The target was an olfactory protein-like sequence from the toad genus Bufo, possibly one domain of a larger protein.

Target sequence: MLQITASILLLLFIQCQAGEVKVQDNFDTGKFMGMWYALMAASNCPMFEEMKAHMTRPIVVYTMHGKTVKTSMAFRGPEGCAQMDDIMETLAPGHYKHKSESHHFHTAKGDSELTIVHTNYNSHAMEFRRTAHPGGTCITVNLQGRNTDLPEEVKAKFIDYIQHLGLSEKDMTIFSKGEECIPK

Its site combined a helical stretch around M47 and M51, strands bearing F75 and A82 to M84, and loops carrying E79, F105 and P134. The binder was a 90-residue miniprotein with a four-stranded sheet and a helix.

Starting binder: MKKYKIFVFKGEDYFVIMLIVIDKDKERITYNFYAFYYDPEEDILLDASGEEVDLDDEDDDDYEEYEDIYKLLKKVLKKLKKEYKKEKKK

Predicted starting complex, target first:
Amino acid sequence: MLQITASILLLLFIQCQAGEVKVQDNFDTGKFMGMWYALMAASNCPMFEEMKAHMTRPIVVYTMHGKTVKTSMAFRGPEGCAQMDDIMETLAPGHYKHKSESHHFHTAKGDSELTIVHTNYNSHAMEFRRTAHPGGTCITVNLQGRNTDLPEEVKAKFIDYIQHLGLSEKDMTIFSKGEECIPK
Amino acid sequence: MKKYKIFVFKGEDYFVIMLIVIDKDKERITYNFYAFYYDPEEDILLDASGEEVDLDDEDDDDYEEYEDIYKLLKKVLKKLKKEYKKEKKK
Repeated sequence: MLQITASILLLLFIQCQAGEVKVQDNFDTGKFMGMWYALMAASNCPMFEEMKAHMTRPIVVYTMHGKTVKTSMAFRGPEGCAQMDDIMETLAPGHYKHKSESHHFHTAKGDSELTIVHTNYNSHAMEFRRTAHPGGTCITVNLQGRNTDLPEEVKAKFIDYIQHLGLSEKDMTIFSKGEECIPK
Repeated sequence: MKKYKIFVFKGEDYFVIMLIVIDKDKERITYNFYAFYYDPEEDILLDASGEEVDLDDEDDDDYEEYEDIYKLLKKVLKKLKKEYKKEKKK
């Protein structure tokens, strides 16, 4: 009885740590748009290890198109500069969702929700993504910069944030510098 | 002219197919990732949304746009499902 109760409490504790994510206060969508370098990331999503091993530091461009936001991510892969595009529906300023298509085979993603949890718009941004998969959900946190320099206090805040989500340094990567691939 | 490269990354109960499409005419390289999960109790594959992948031969009439990639992925999926089944029975 006590061990069963303790296991249930542990599961509830894990859900509480990952459950509620708030958008940056007074989020200004227009100031957020444009180009960001993806500098650090942490994730427990199953595909994260494969993705990080095969790309150098991505550049991401966010653009508004009415009620949607397009993300264009470019990176140096083994075959050269490659690009991945995504179109997201706006749920609220700084809070977006992507729905997987279910025709034949999906691309890489199940349904996901994206939240801009912190940004000062002209320097750094921290992005939280929750992705659905058959085993439940997984999370990814991205730390982005308008340039490639990150103050140590910003890196420390990122590390503290991911640790409160139950992630550790083994779940993290710092994207290596390489050929810059600009999204078209 | 398009070239395709396929890489398979196997985990314990999931795998990822990385499909690289190299389009020299458009000077464009696109990466596509497809995640699948094996359910040993039901002996089925699930896609990233948790829906069962239909590997049976049904009449799909979308052959013009996706025929080569669809057939290639289906063959890879059938092979991988058999491999997971054998590993479970060990």

Every structure and change in binding described here came from a computational model, with nothing observed at the bench. Each mutant was built on the incumbent, the best design up to then, and compared with it. All replacements were in the binder.

K5R/Y31R/L46Y ranked lower than the starting design. Binder K5 had formed a salt bridge with target E79, Y31 had rested on target F75, P78 and A82, and L46 on target P134. Arginine may have suited the nonpolar patch around Y31 poorly, but the mutant could not be placed reliably enough to tell.

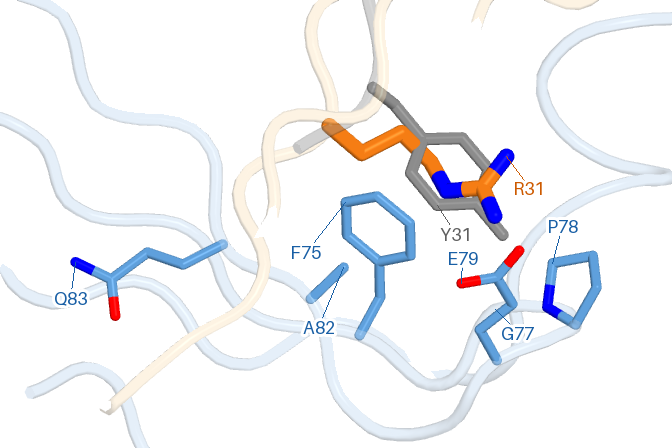
Y31R beside target F75, P78 and A82, with the old side chain gray, the new one orange and target residues blue. In every panel, a dashed line is a polar contact in that particular model; some don't hold up in repeat predictions, and the text doesn't count them.

Y14F/A35I/E51K left predicted affinity about the same, and the incumbent stayed. Binder A35 had touched target M47, Y14 had only grazed target P46 and E50, and E51 had no regular partner. The mutant's pose was uncertain, so whether isoleucine reached the methionine remained open.

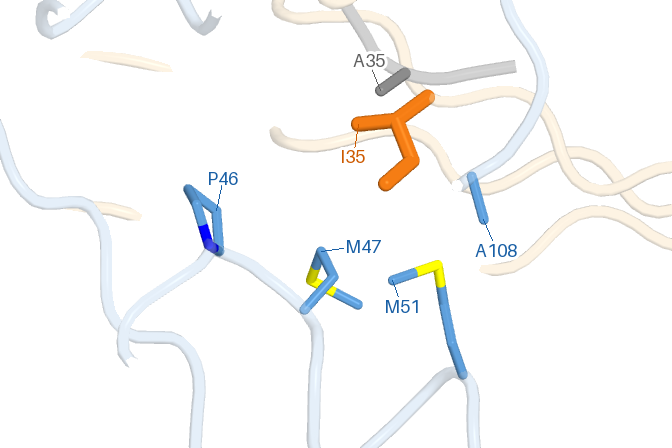
A35I with target P46, M47, M51 and A108.

F7L/Y37W was predicted to strengthen binding and became the incumbent. Where Y37 had met only target P134, tryptophan spread across P46, H133, P134 and G135. Prolines stack well against aromatic rings, so the broader indole was a plausible source of the gain. However, L7 also arrived, brushing target H54, and binder M18 and F33 gained contacts, so the credit could not be divided.

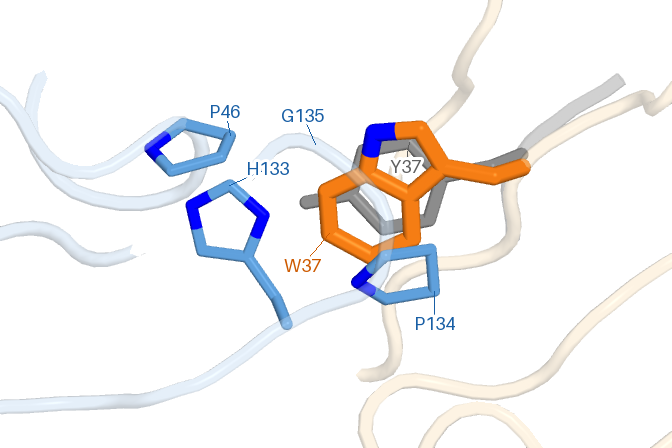
Y37W with target P46, H133, P134 and G135.

With L46Y/D62W, predicted affinity was lower. Binder L46 had lain against target P134, while helix residue D62 had no steady partner. No dependable pose emerged to explain the loss. L46Y had now featured in two lower-ranked mutants, though never alone.

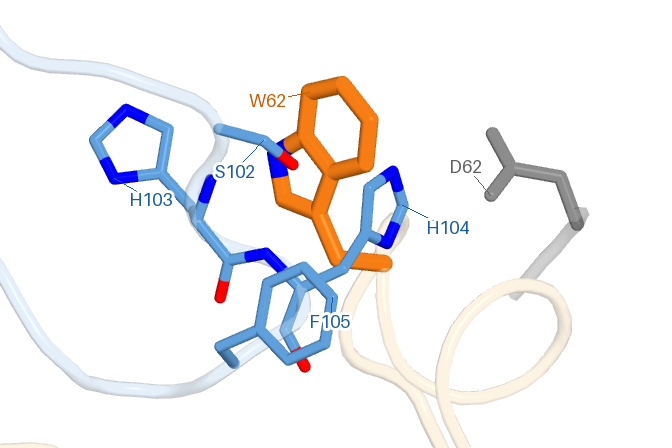
D62W, laid onto the earlier design's pose, with target S102, H103, H104 and F105.

R28G/I69M also ranked lower. Methionine reached from the binder's helix to target F105, which I69 had not steadily done, but binder K5, F9 and Y14 lost packing on target E79, H54 and P46, respectively. R28 had hardly touched the target, yet flexible glycine in its place may have loosened the third strand.

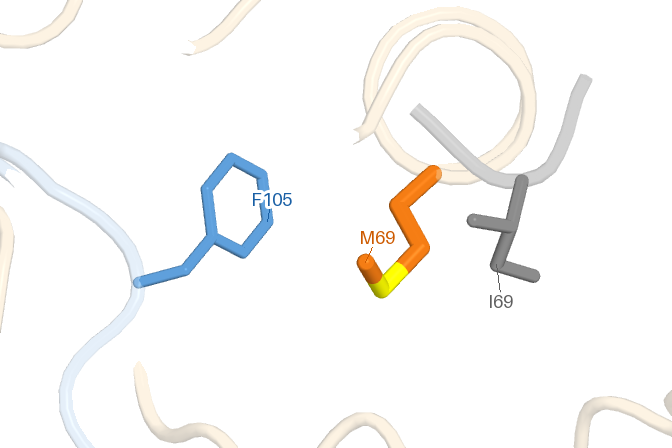
I69M with target F105.

F9Y/Y70H was predicted to weaken binding. Y9 kept the phenylalanine's contacts with target E50 and H54 and added a hydrogen bond to H54. In the helix, the smaller H70 held target F105 but let go of H104, and binder Y31 lost its backbone hydrogen bond with target Q83. The new polar contact apparently did not repay these losses.

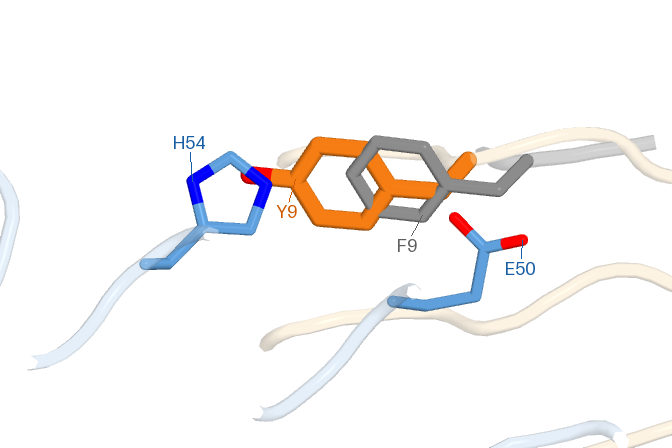
F9Y with target E50 and H54.

N32R/A35Y/F36H lowered predicted affinity. None of these positions had a steady contact in the incumbent. Y35 now met target M47, and H36 touched target F105 and hydrogen-bonded to the backbone of H104, while R32 found no partner. The binder shifted, perhaps to accommodate the tyrosine, giving up F9's contact with target H54 and passing the E79 salt bridge from K5 to K3.

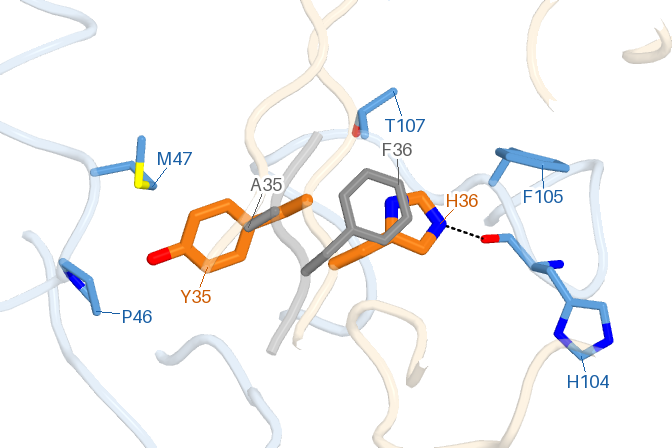
A35Y and F36H with target M47, H104 and F105.

E27D/Y31A/F33Y ranked higher and was carried forward. Alanine shed Y31's contacts with target A82 and M84 but kept F75 and the backbone hydrogen bond with Q83. Y33 stayed on target M84, left E50 and M51, and made a backbone hydrogen bond with A108. Binder Y14 gained hydrogen bonds to target E50 and the P46 backbone, whereas D27 was peripheral. Less bulk at position 31 may have let the third strand settle closer, although no replacement was tested separately.

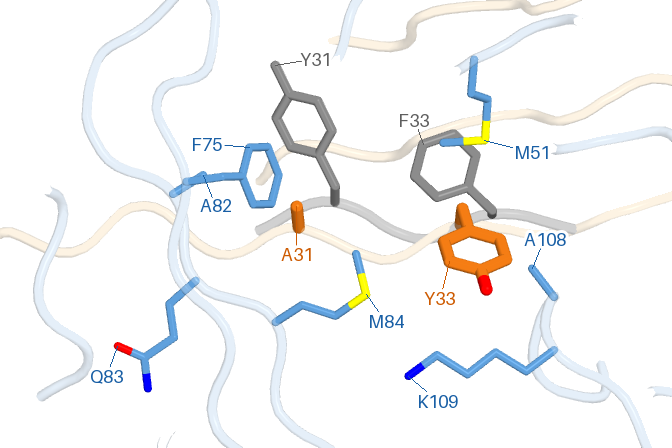
F33Y and Y31A with target F75, Q83, M84 and A108.

Predicted affinity was higher for I22F/A35E, which became the incumbent. I22 had leaned on charged target E79, whereas phenylalanine lay against F75, P78 and A82, the nonpolar patch that Y31 had originally covered. The ring plausibly filled room opened by Y31A. E35 exchanged packing on target A108 for a backbone hydrogen bond with it, which need not have depended on its charge. The pose moved, and binder K3 took over the salt bridge to target E79 from K5.

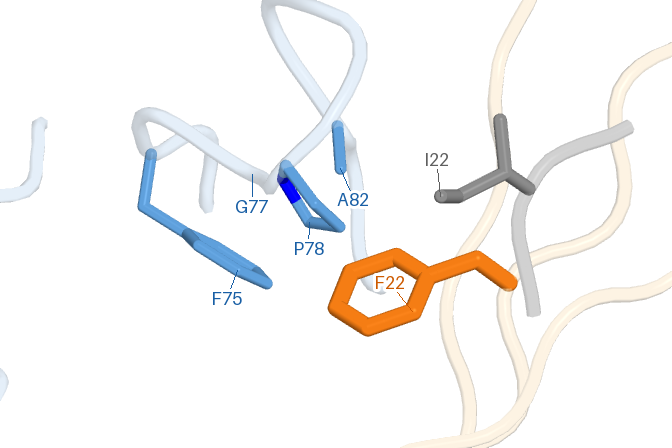
I22F, with the old binder laid onto the new pose, beside target F75, P78 and A82.

S49E/E52M ranked lower. Binder S49 had sat against target T107. Glutamate instead hydrogen-bonded to target S100 and came near D111, where like charges would be expected to repel. Position 52 remained marginal, but binder Y34 and E35 lost their contacts with target A108, suggesting a disturbed fit along that loop.

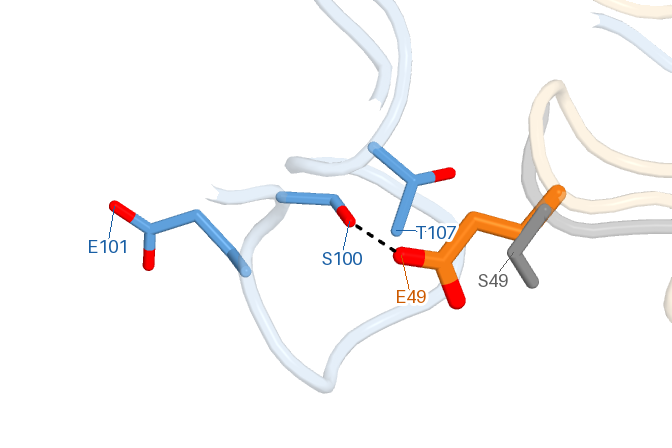
S49E with target S100, E101 and T107.

K3N/F22L was predicted to weaken binding greatly. Short, neutral asparagine could not keep the salt bridge with target E79, and leucine made no lasting contact where F22 had covered target F75, P78 and A82. Binder A31 also lost F75. Two neighboring anchors went together, so the cost of each was unknown.

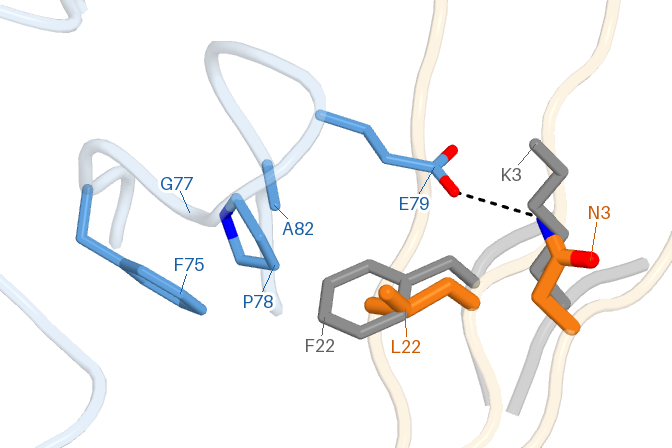
F22L and K3N with target F75, P78, E79 and A82.

F22W/W37S ranked far lower too. Tryptophan at position 22 merely skimmed target A82, and serine retained only target P134 from W37's broad footprint. Binder V16 and M18 also came away from target M47 and M51. Since both leucine and tryptophan had lost the F75 patch, it seemed to call for phenylalanine's particular shape.

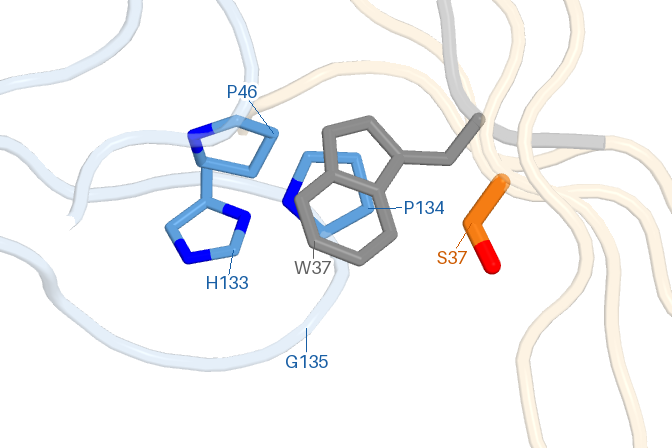
W37S with target P46, H133, P134 and G135.

For V8A/R28L/A31V, predicted affinity was much lower. A8 lost valine's faint contacts, and L28 picked up target Q83. V31 kept the backbone bond with Q83 but packed on target M84 instead of F75. The binder shifted and its F22 also left F75, as though the branched side chain had crowded that corner.

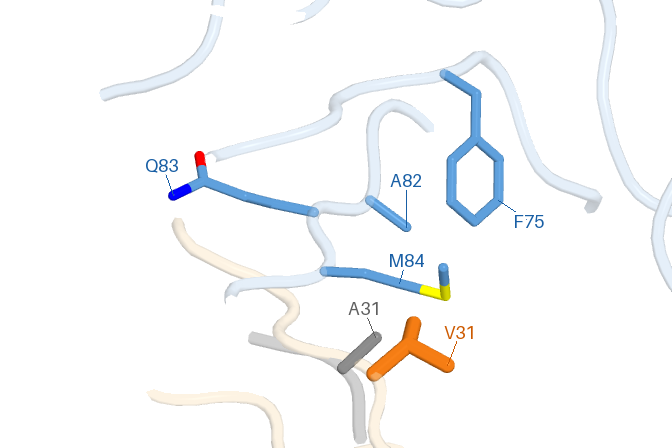
A31V with target F75, A82, Q83 and M84.

K3R/A31L/V53L brought another large drop in predicted affinity. Arginine preserved the salt bridge with target E79, though not the packing, and position 53 moved from target H106 to H104. Like valine, L31 traded target F75 for M84. Farther away, binder F9 and V16 slipped off target P46, hinting that extra bulk had unsettled the sheet.

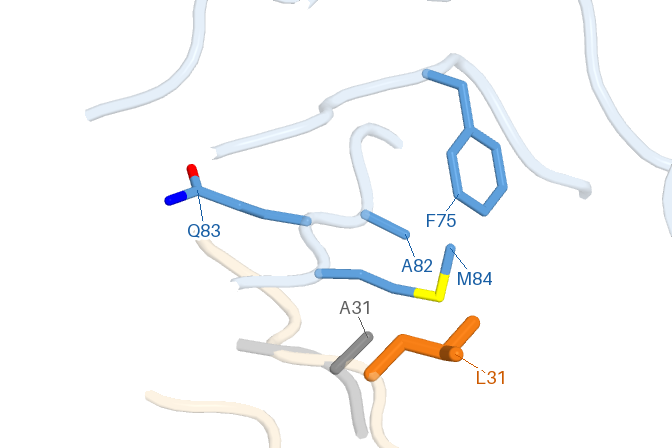
A31L with target F75, A82, Q83 and M84.

K24R/A31E/V53A ranked much lower. R24, like the lysine, scarcely reached target E79, and A53 nearly lost target H106. E31 touched target F75 and A82 and hydrogen-bonded to H54, but it put a charge against a nonpolar surface, and binder F22 lost F75. All three enlargements of A31 had fared badly, each alongside other replacements, suggesting little spare room once F22 was present.

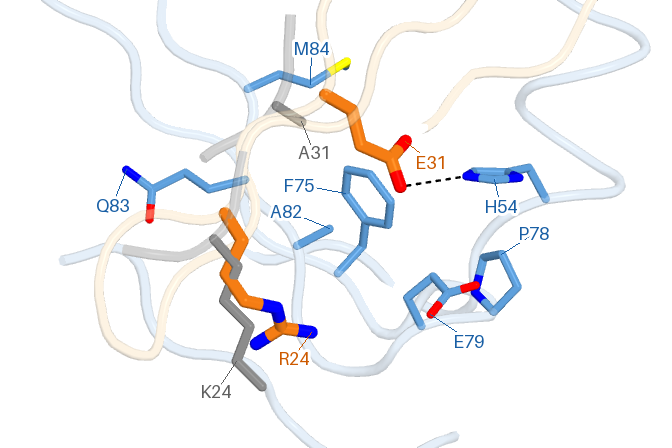
A31E and K24R with target H54, F75, E79 and A82.

F9A/G11Y/D47T was predicted to strengthen binding and was kept. F9 had touched target P46 and E49, while alanine met M47. Y11 supplied a ring against target P46 and H133, where glycine had made no steady contact. T47 preserved aspartate's hydrogen bond to the backbone of target T107 and packed on T107 and A108, leaving H106. Trimming position 9 may have made room for Y11, but the three were only tested together.

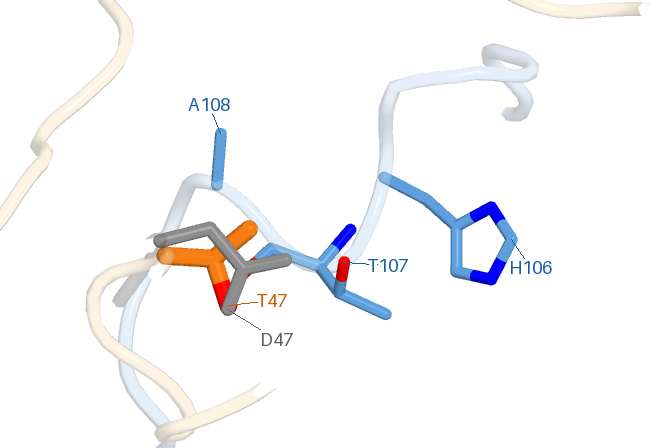
D47T with target H106, T107 and A108.

This mutant was the best overall. It carried F7L/F9A/G11Y/I22F/E27D/Y31A/F33Y/A35E/Y37W/D47T, had a confidently modelled interface and ranked far higher than the start.

Final binder: MKKYKILVAKYEDYFVIMLIVFDKDKDRITANYYEFWYDPEEDILLTASGEEVDLDDEDDDDYEEYEDIYKLLKKVLKKLKKEYKKEKKK

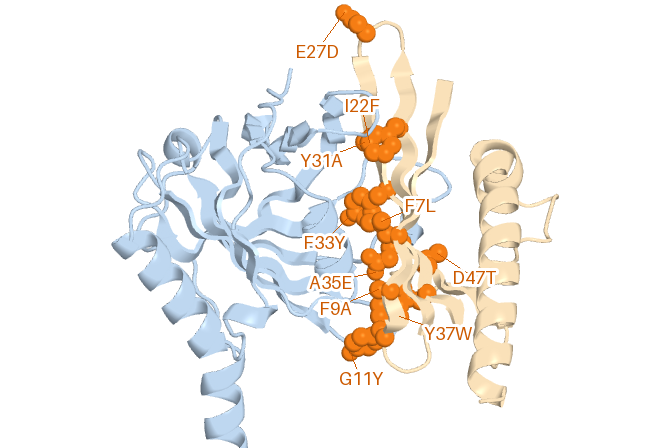
The whole final complex, with the target pale blue, the binder pale orange and side chains that differ from the start as orange spheres.

For this target, the predictions favored phenylalanine at binder position 22 against target F75, P78 and A82, a small alanine at 31, and a lysine at 3 paired with target E79. They favored broad aromatics at 11 and 37 around target P46, H133 and P134, and nonpolar side chains at 7, 9, 16 and 18 over target M47 and M51. The best model also surrounded target F105 with binder Y34, F36, Y66, I69 and Y70, and made hydrogen bonds to the target backbone at Q83, T107 and A108. Because replacements came in groups, the warnings were inferences: avoid enlarging position 31 beside F22, reshaping F22, shrinking W37, removing the charge at 3, or placing an acid near target D111.